Engineer: What surface does this nanobody cover on its target, the Yersinia tail fiber assembly protein? Here are the sequences.

Target: MKTYAFVQRDLVVEIILPAVDLDGKEIGIKNRFAPDFVAVMYDITEMKPAPKSGWTYKNGVFAEPVPYQPTAEEILAINEKERDRLLTMATLAITPLQDAVDLDDAKPEEIVMLKKWKQYRVTVNRTDLTKFNPTWPDIPQ

Starting nanobody: QVQLQESGGGLVQPGGSLRLSCAASGSSVSSAQVGWYRQPPGKQREWVATITLLGFEFYADSVKGRFAISRDNAKNTVYLQMNDLKPEDTAVYYCNAVSEEYSSWGQGTQVTVSS

The predicted pose of the binder on its target:
């Protein structure tokens, strides 16, 4: 049973799976596809790692695609959005706790939680946004 | 288990048209490479047309320009539009679907082209 890579413009566009007849015999690709395209279907049955759609094929060599590598600007933009989300969440948690303190009506557990959330918000705001995977603080319990 | 059911066959005069359907149940044709094959009376089964996952279409020389294969993912069905039919197109028509998850054949539908 043979597996083929169908190549167009140096790109593996589809993996051609083996097919069997009603008798259980393999149907050759010449009896499944037009001849001009069979010429660009390459046997990958024994290849390890097996080529996949999106791989390149150049000079008889299959290669994995180059992984996405975000720019410094894209990294910063993604991290700014996450920071702003976390700051907003923290502010929503802080505001009623702060009101209770301001009214001299806070319970002891509210005072503790207010301090934890304020520390969380300070740490989020100070996080280095230029790193690909910033270390965000844990949400207060 | 994936099941394929062909339909749309029948008796037609030379120069006529038929549309065959290959309806799948139990899994999707959107993940499959689907082929139409035919077995003329007293002859071996022969390839007719293929449609791939990405929609590449391939035809045997004997049907090129007369037949058109297509896929409707919403109906989970592959079609074979057969135009300008000739007596030599008389056969039982079968569909075959192959994906990473399954391989299946239909039961066949008879097409007869005769005056």
């Amino acid at each position: 049973m043979k597996t083929y890579a169908f190549v167009q413009r140096d790109l593996v566009v589809e993996i051609i799976l083996p097919a069997v007849d009603l008798d259980g015999k393999e149907i050759g690709i010449k009896n499944r596809f037009a001849p001009d395209f069979v010429a660009v279907m390459y046997d990958i049955t024994e290849m390890k790692p097996a080529p996949k759609s999106g791989w390149t094929y150049k000079n008889g060599v299959f290669a994995e695609p180059v992984p996405y590598q975000p720019t410094a600007e894209e990294i910063l933009a993604i991290n700014e959005k996450e920071r702003d989300r976390l700051l907003t969440m923290a502010t929503l948690a802080i505001t009623p706790l702060q009101d209770a303190v301001d009214l001299d009506d806070a319970k002891p557990e509210e005072i503790v939680m207010l301090k934890k959330w304020k520390q969380y918000r300070v740490t989020v705001n100070r996080t280095d946004l230029t790193k690909f995977n910033p270390t965000w603080p844990d949400i207060p319990q | 288990q994936v099941q394929l059911q062909e339909s749309g066959g029948g008796l037609v005069q030379p120069g006529g048209s038929l549309r065959l359907s290959c309806a799948a149940s139990g899994s999707s044709v959107s993940s499959a490479q689907v082929g139409w094959y035919r077995q003329p009376p007293g002859k071996q089964r022969e390839w007719v047309a293929t449609i791939t996952l990405l929609g590449f279409e391939f035809y045997a020389d004997s049907v090129k320009g007369r037949f058109a294969i297509s896929r409707d993912n919403a109906k989970n069905t592959v079609y074979l539009q057969m135009n300008d039919l000739k007596p030599e197109d008389t056969a039982v028509y079968y569909c075959n679907a192959v994906s990473e998850e399954y391989s299946s054949w239909g039961q066949g539908t008879q097409v007869t082209v005769s005056s």

Analyst: It covers a largely hydrophobic patch: target strand residues Phe6 and Val13 to Ile16, loops between Leu17 and Ala34, and Phe37 in a helix. Target Glu14 offers a charged group along the strand. Numbering is sequential along each chain, with no antibody scheme. The complexes are computer models, and every binding outcome is a prediction drawn from them.

Engineer: The first trial is Leu53→Gln in the binder's CDR2. The leucine's backbone hydrogen-bonds to target Glu14. Does the edit disrupt association?

Analyst: No, predicted association is essentially unaffected, so the starting design stays. Gln53 keeps the bond and rests against Glu14, while binder Leu54 loses its own backbone bond to that residue. The gain and loss may cancel.

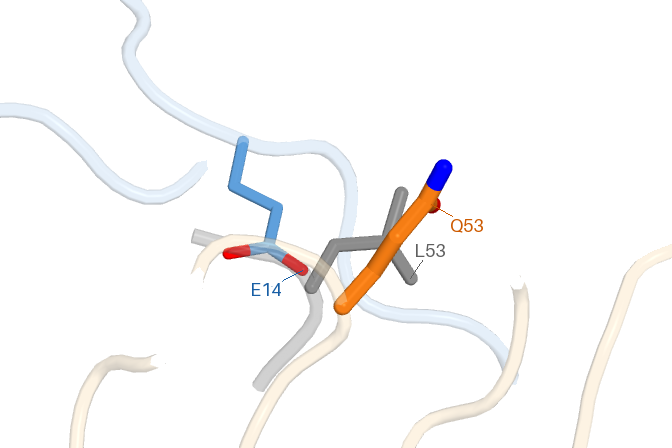
Leu53→Gln beside target Glu14, with the old side chain gray, the new one orange and target residues blue. In every panel, a dashed line is a polar contact in that particular model; the text goes by what most predictions agree on, which may be fewer bonds.

Engineer: Tell me whether Leu53→Tyr, at that same contact with target Glu14, leaves binding better or worse than the starting design.

Analyst: Far worse, by prediction. Yet Tyr53 keeps the backbone bond and adds side-chain contact with Glu14, so the contacts don't explain the drop.

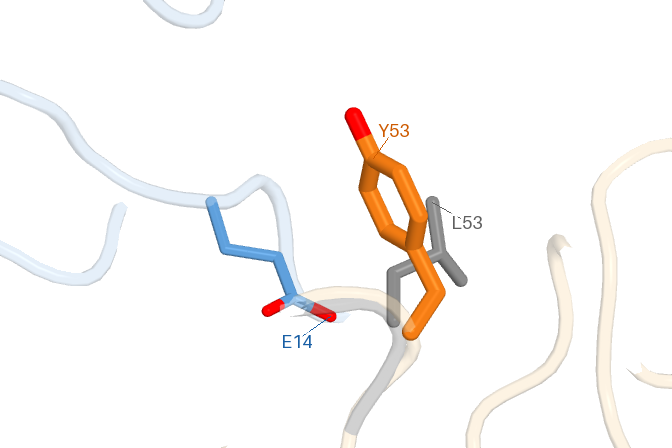
Leu53→Tyr beside target Glu14.

Engineer: In CDR3, binder Asn96 only grazes target Ala19 and Val20. Rate Asn96→Phe: helps, hurts, or neutral?

Analyst: It is predicted to hurt badly, and no reliable bound arrangement emerges. Perhaps a large, rigid ring cannot fit beneath this target loop.

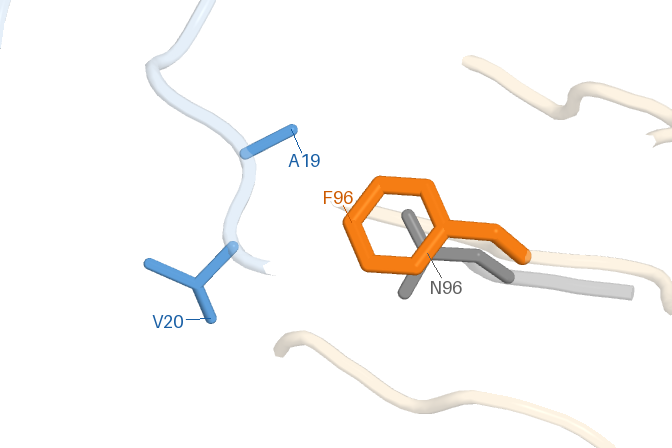
Asn96→Phe near target Ala19 and Val20.

Engineer: Binder Thr52 in CDR2 touches target Glu14 and hydrogen-bonds to it. Does Thr52→Ile disrupt association?

Analyst: No, predicted association is promoted, and this becomes the best design so far. Ile52 gives up the hydrogen bond but contacts target Phe6, Glu14, Ile16 and Phe33. Its neighbors adjust too: binder Phe56 trades target Val13 for Gln8, and binder Phe58 reaches target Met41. Covering more hydrophobic surface probably outweighs the lost bond in this setting.

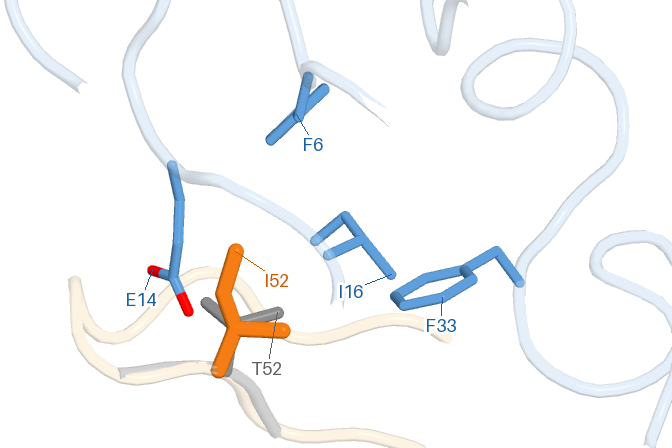
Thr52→Ile among target Phe6, Glu14, Ile16 and Phe33.

Engineer: With Ile52 carried forward, binder Phe56 in CDR2 lies against target Phe6 and Gln8. Does Phe56→Val leave binding better or worse?

Analyst: Worse, in the model. Val56 makes no lasting contact with the target, and binder Ile52 loses touch with target Ile16. Valine is hydrophobic too, but seems too short to span the gap that the ring fills.

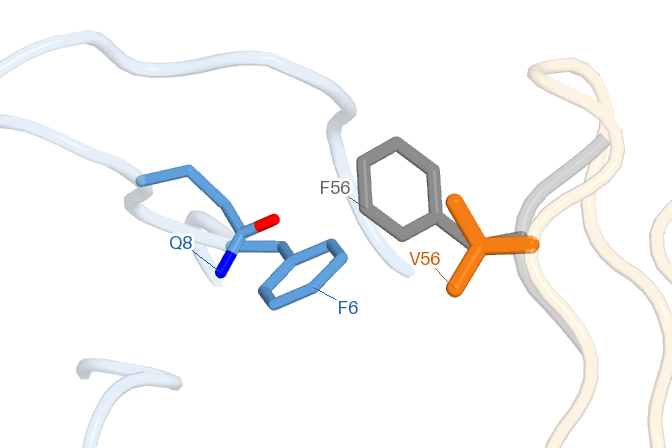
Phe56→Val near target Phe6 and Gln8.

Engineer: Binder Phe58, also in CDR2, contacts target Phe6, Phe33, Phe37 and Met41. How do you rate Phe58→Ser?

Analyst: It helps predicted binding, making Thr52→Ile/Phe58→Ser the best design so far. Ser58 still touches Phe33 and Phe37, and hydrogen-bonds to the backbone of target Ala34. Binder Phe56 now reaches Phe37 as well. The small side chain may relieve crowding among the rings while supplying a polar partner for the backbone.

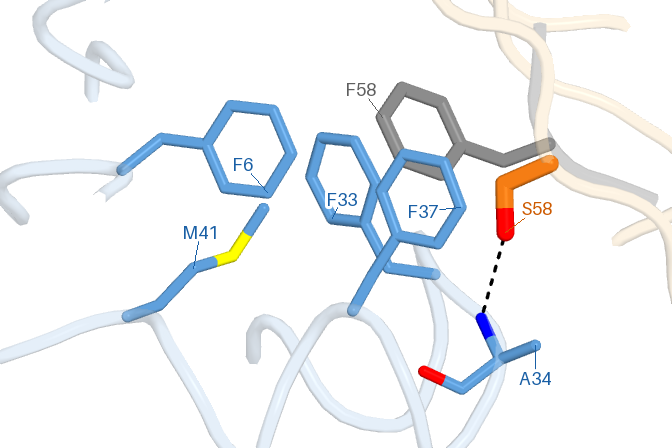
Phe58→Ser with target Phe6, Phe33, Ala34, Phe37 and Met41.

Engineer: Building on both edits, take binder Val98 in CDR3, which sits against target Leu17 and Ala19. Does Val98→Trp disrupt association?

Analyst: Yes, predicted association is weakened. Trp98 retains both contacts, reaches target Arg32 and hydrogen-bonds to the Leu17 backbone. Those additions don't account for a loss, though fitting such a bulky ring may carry a cost.

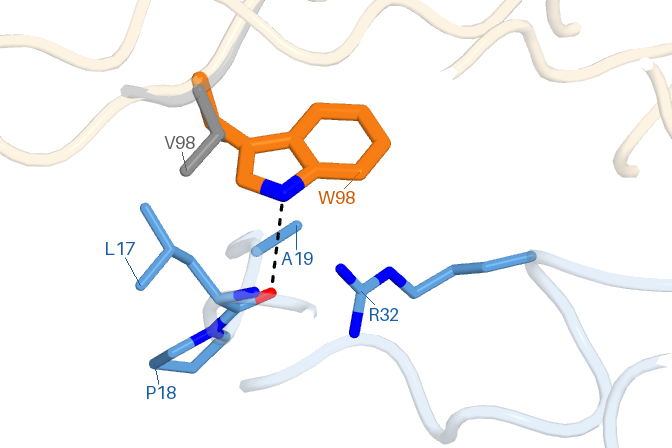
Val98→Trp with target Leu17, Pro18, Ala19 and Arg32.

Engineer: In the best design so far, binder Leu53 both touches target Glu14 and bonds to it through the backbone. Is binding better or worse with Leu53→Tyr here?

Analyst: Neither; predicted binding looks about equal, and leucine stays. Tyr53 keeps the backbone bond but loses the side-chain contact. The same edit was very costly in the starting design, so its effect seems to depend on the surrounding residues, in a way the contacts don't reveal.

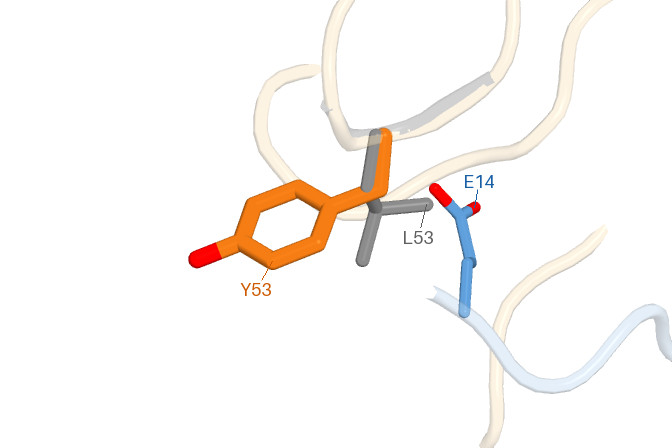
Leu53→Tyr beside target Glu14, in the design carrying Ile52 and Ser58.

Engineer: Binder Tyr59 in CDR2 just brushes target Ala34. Does Tyr59→Phe help, hurt, or neither?

Analyst: It is predicted to be neutral and isn't kept. Phe59 is equally distant from the target, suggesting that the hydroxyl contributes little to the interface.

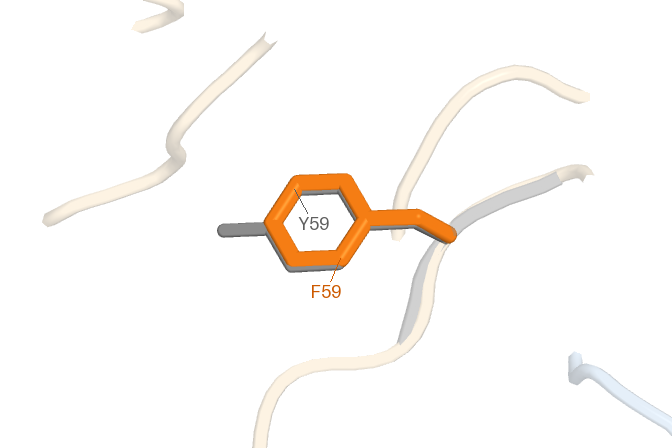
Tyr59→Phe, with no target residue close enough to be drawn.

Engineer: Binder Gln33 in CDR1 hydrogen-bonds to target Glu14 and the backbones of Ile15 and Leu17, and touches Ile16. Does Gln33→Tyr disrupt association?

Analyst: Yes, the model has association disrupted. Tyr33 lies against Glu14, Ile16 and Leu17, but only the bond to Ile15 survives, and binder Val98 loses contact with Leu17. Glutamine's amide can donate and accept hydrogen bonds through separate atoms, which probably suits this exposed backbone better than a single hydroxyl does.

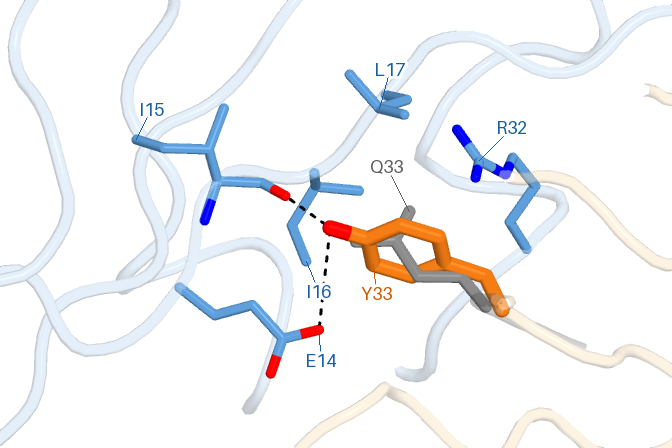
Gln33→Tyr with target Glu14, Ile15, Ile16, Leu17 and Arg32.

Engineer: Return to binder Asn96, at the fringe of target Ala19 and Val20. Tell me whether Asn96→Leu leaves binding better or worse.

Analyst: Neither; computed binding is about level, so asparagine remains. Leu96 makes only glancing contact with those two and target Ile27. The site appears to accept a medium-sized side chain, polar or not, whereas phenylalanine fared very poorly in the starting design.

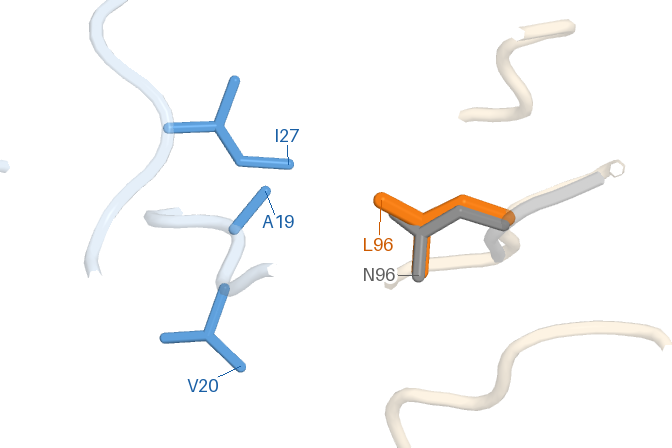
Asn96→Leu near target Ala19, Val20 and Ile27.

Engineer: Binder Ile52 nestles among target Phe6, Glu14, Ile16 and Phe33. Rate Ile52→Arg.

Analyst: It hurts predicted binding severely. Arg52 forms a salt bridge with Glu14 and touches Phe6, Phe33 and Phe37, but loses Ile16. Around it, binder Gln33 swaps its bond to target Leu17 for one to Arg32, binder Leu54 loses its bond to Glu14, and binder Phe56 leaves Phe6. A long, charged side chain in this hydrophobic hollow probably disturbs more than the salt bridge repays.

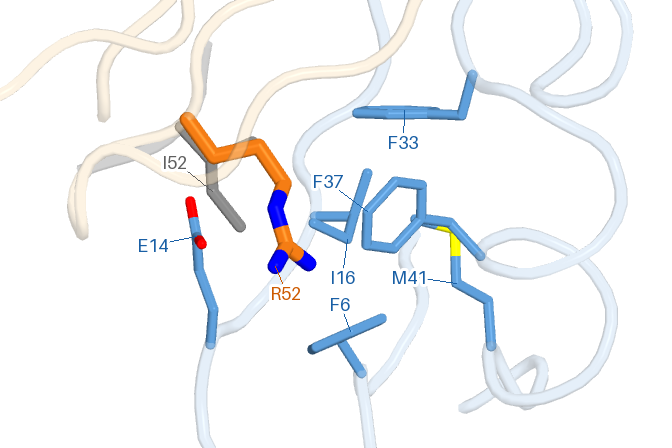
Ile52→Arg among target Phe6, Glu14, Ile16, Phe33, Phe37 and Met41.

Engineer: Binder Leu54 in CDR2 touches target Val13, and its backbone bonds to Glu14. Does Leu54→Met disrupt association?

Analyst: No, association is expected to be much the same, and the edit is left out. Met54 preserves the bond while its side chain shifts from Val13 to Glu14. That looks like an even exchange between similar hydrophobic residues.

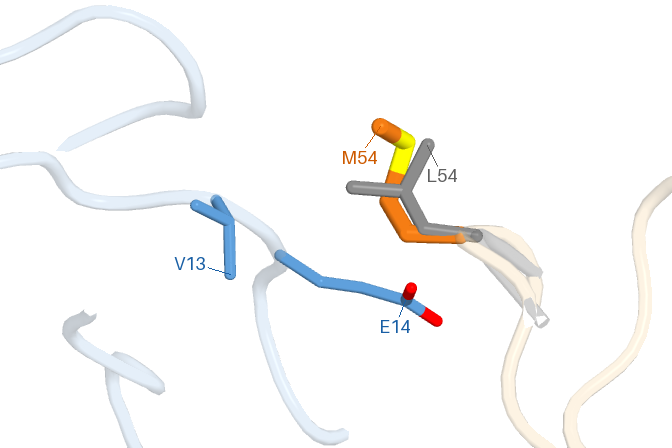
Leu54→Met beside target Val13 and Glu14.

Engineer: Ile52→Thr restores the binder's original residue, replacing the isoleucine that contacts target Phe6, Glu14, Ile16 and Phe33. Is binding better or worse than in the best design so far?

Analyst: Neither; the predictions are about equal, and Ile52 stays. Thr52 regains its hydrogen bond to Glu14 and touches Phe33, while binder Leu54 picks up contact with Glu14 and binder Phe56 with target Val13. Isoleucine's advantage, seen alongside Phe58, is not evident alongside Ser58. Either compact, branched residue seems to fit now.

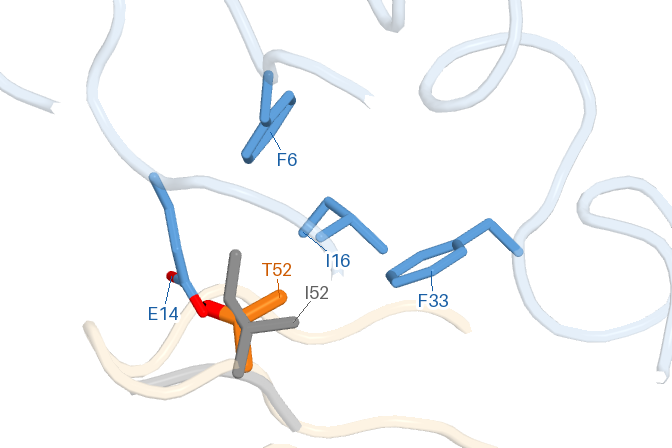
Ile52→Thr among target Phe6, Glu14, Ile16 and Phe33.

Engineer: Back at binder Val98, against target Leu17 and Ala19, how does Val98→Phe rate?

Analyst: It hurts, according to the model. Phe98 holds on to Ala19 but exchanges Leu17 for target Val20. With both aromatic replacements faring worse, this spot likely prefers a compact side chain.

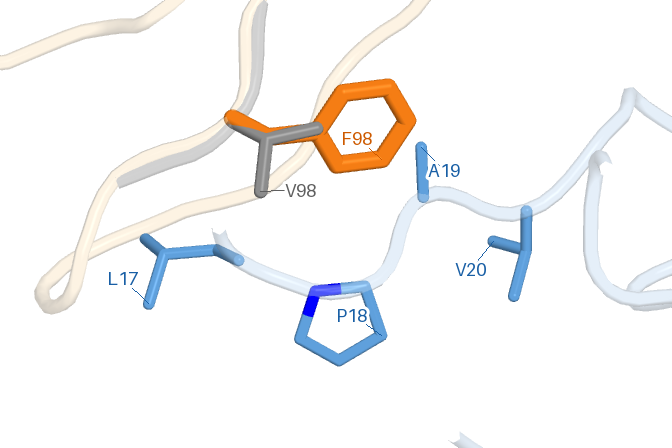
Val98→Phe with target Leu17, Pro18, Ala19 and Val20.

Engineer: Binder Ser103 in CDR3 scarcely reaches target Val20. Does Ser103→Asn disrupt association?

Analyst: No, predicted association is about unchanged, so serine stays. Asn103 settles against Val20, but a small polar group meeting a hydrophobic residue at the rim presumably adds little.

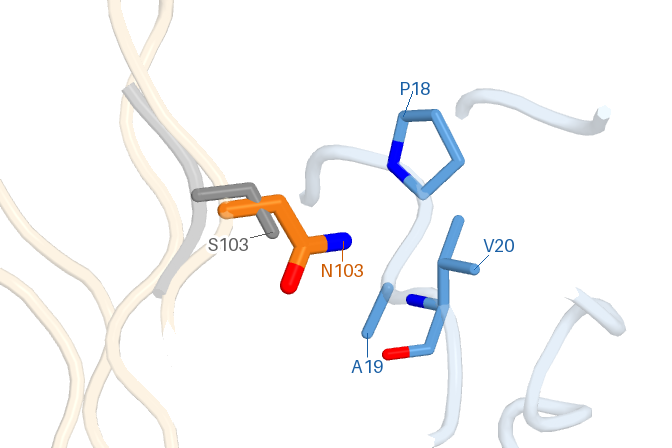
Ser103→Asn near target Pro18, Ala19 and Val20.

Engineer: Which design comes out best overall?

Analyst: The one carrying Thr52→Ile/Phe58→Ser. It is predicted to bind far better than the starting design, with a confidently modelled interface.

Final nanobody: QVQLQESGGGLVQPGGSLRLSCAASGSSVSSAQVGWYRQPPGKQREWVATIILLGFESYADSVKGRFAISRDNAKNTVYLQMNDLKPEDTAVYYCNAVSEEYSSWGQGTQVTVSS

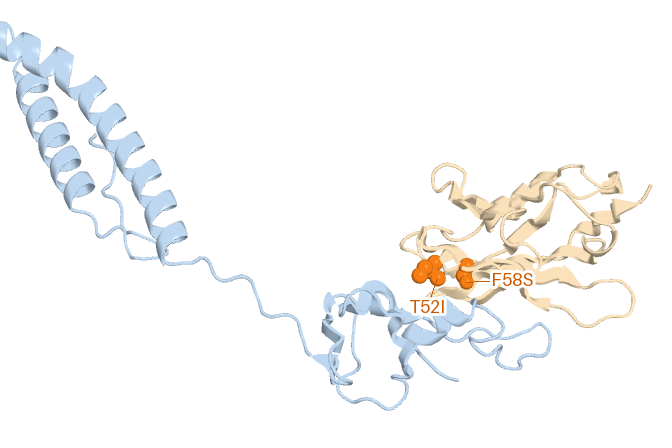
The whole final complex, with the target pale blue, the binder pale orange and the side chains that differ from the start as orange spheres.

Engineer: So what does this target want from a binder?

Analyst: Along the target's Glu14 to Leu17 stretch, the predictions favor hydrogen bonding, from binder Gln33 and the backbone at positions 53 and 54. Over target Phe6, Phe33 and Phe37, they favor a compact isoleucine or threonine at binder position 52, the reach of phenylalanine at 56, and a small serine at 58 that bonds to the target backbone. Against target Leu17 and Ala19, they favor valine at binder position 98.

Other contacts persist from the start but go untested. Binder Trp47 and Thr50 bond to the backbone of target Arg32, binder Glu100 touches target Leu17, and binder Tyr37, Arg45 and Trp105 cover parts of the target loop from Val20 to Ile27. Binder positions 54, 59 and 103 tolerate the modest changes tried, with no predicted gain.

The predictions argue against arginine at binder position 52, shortening 56 to valine, and the aromatic rings tried at 33, 96 and 98. Tyrosine at 53 is risky, since its effect varies with the rest of the design. Above all, they favor side chains sized to their sites, even where a larger one would touch more of the target.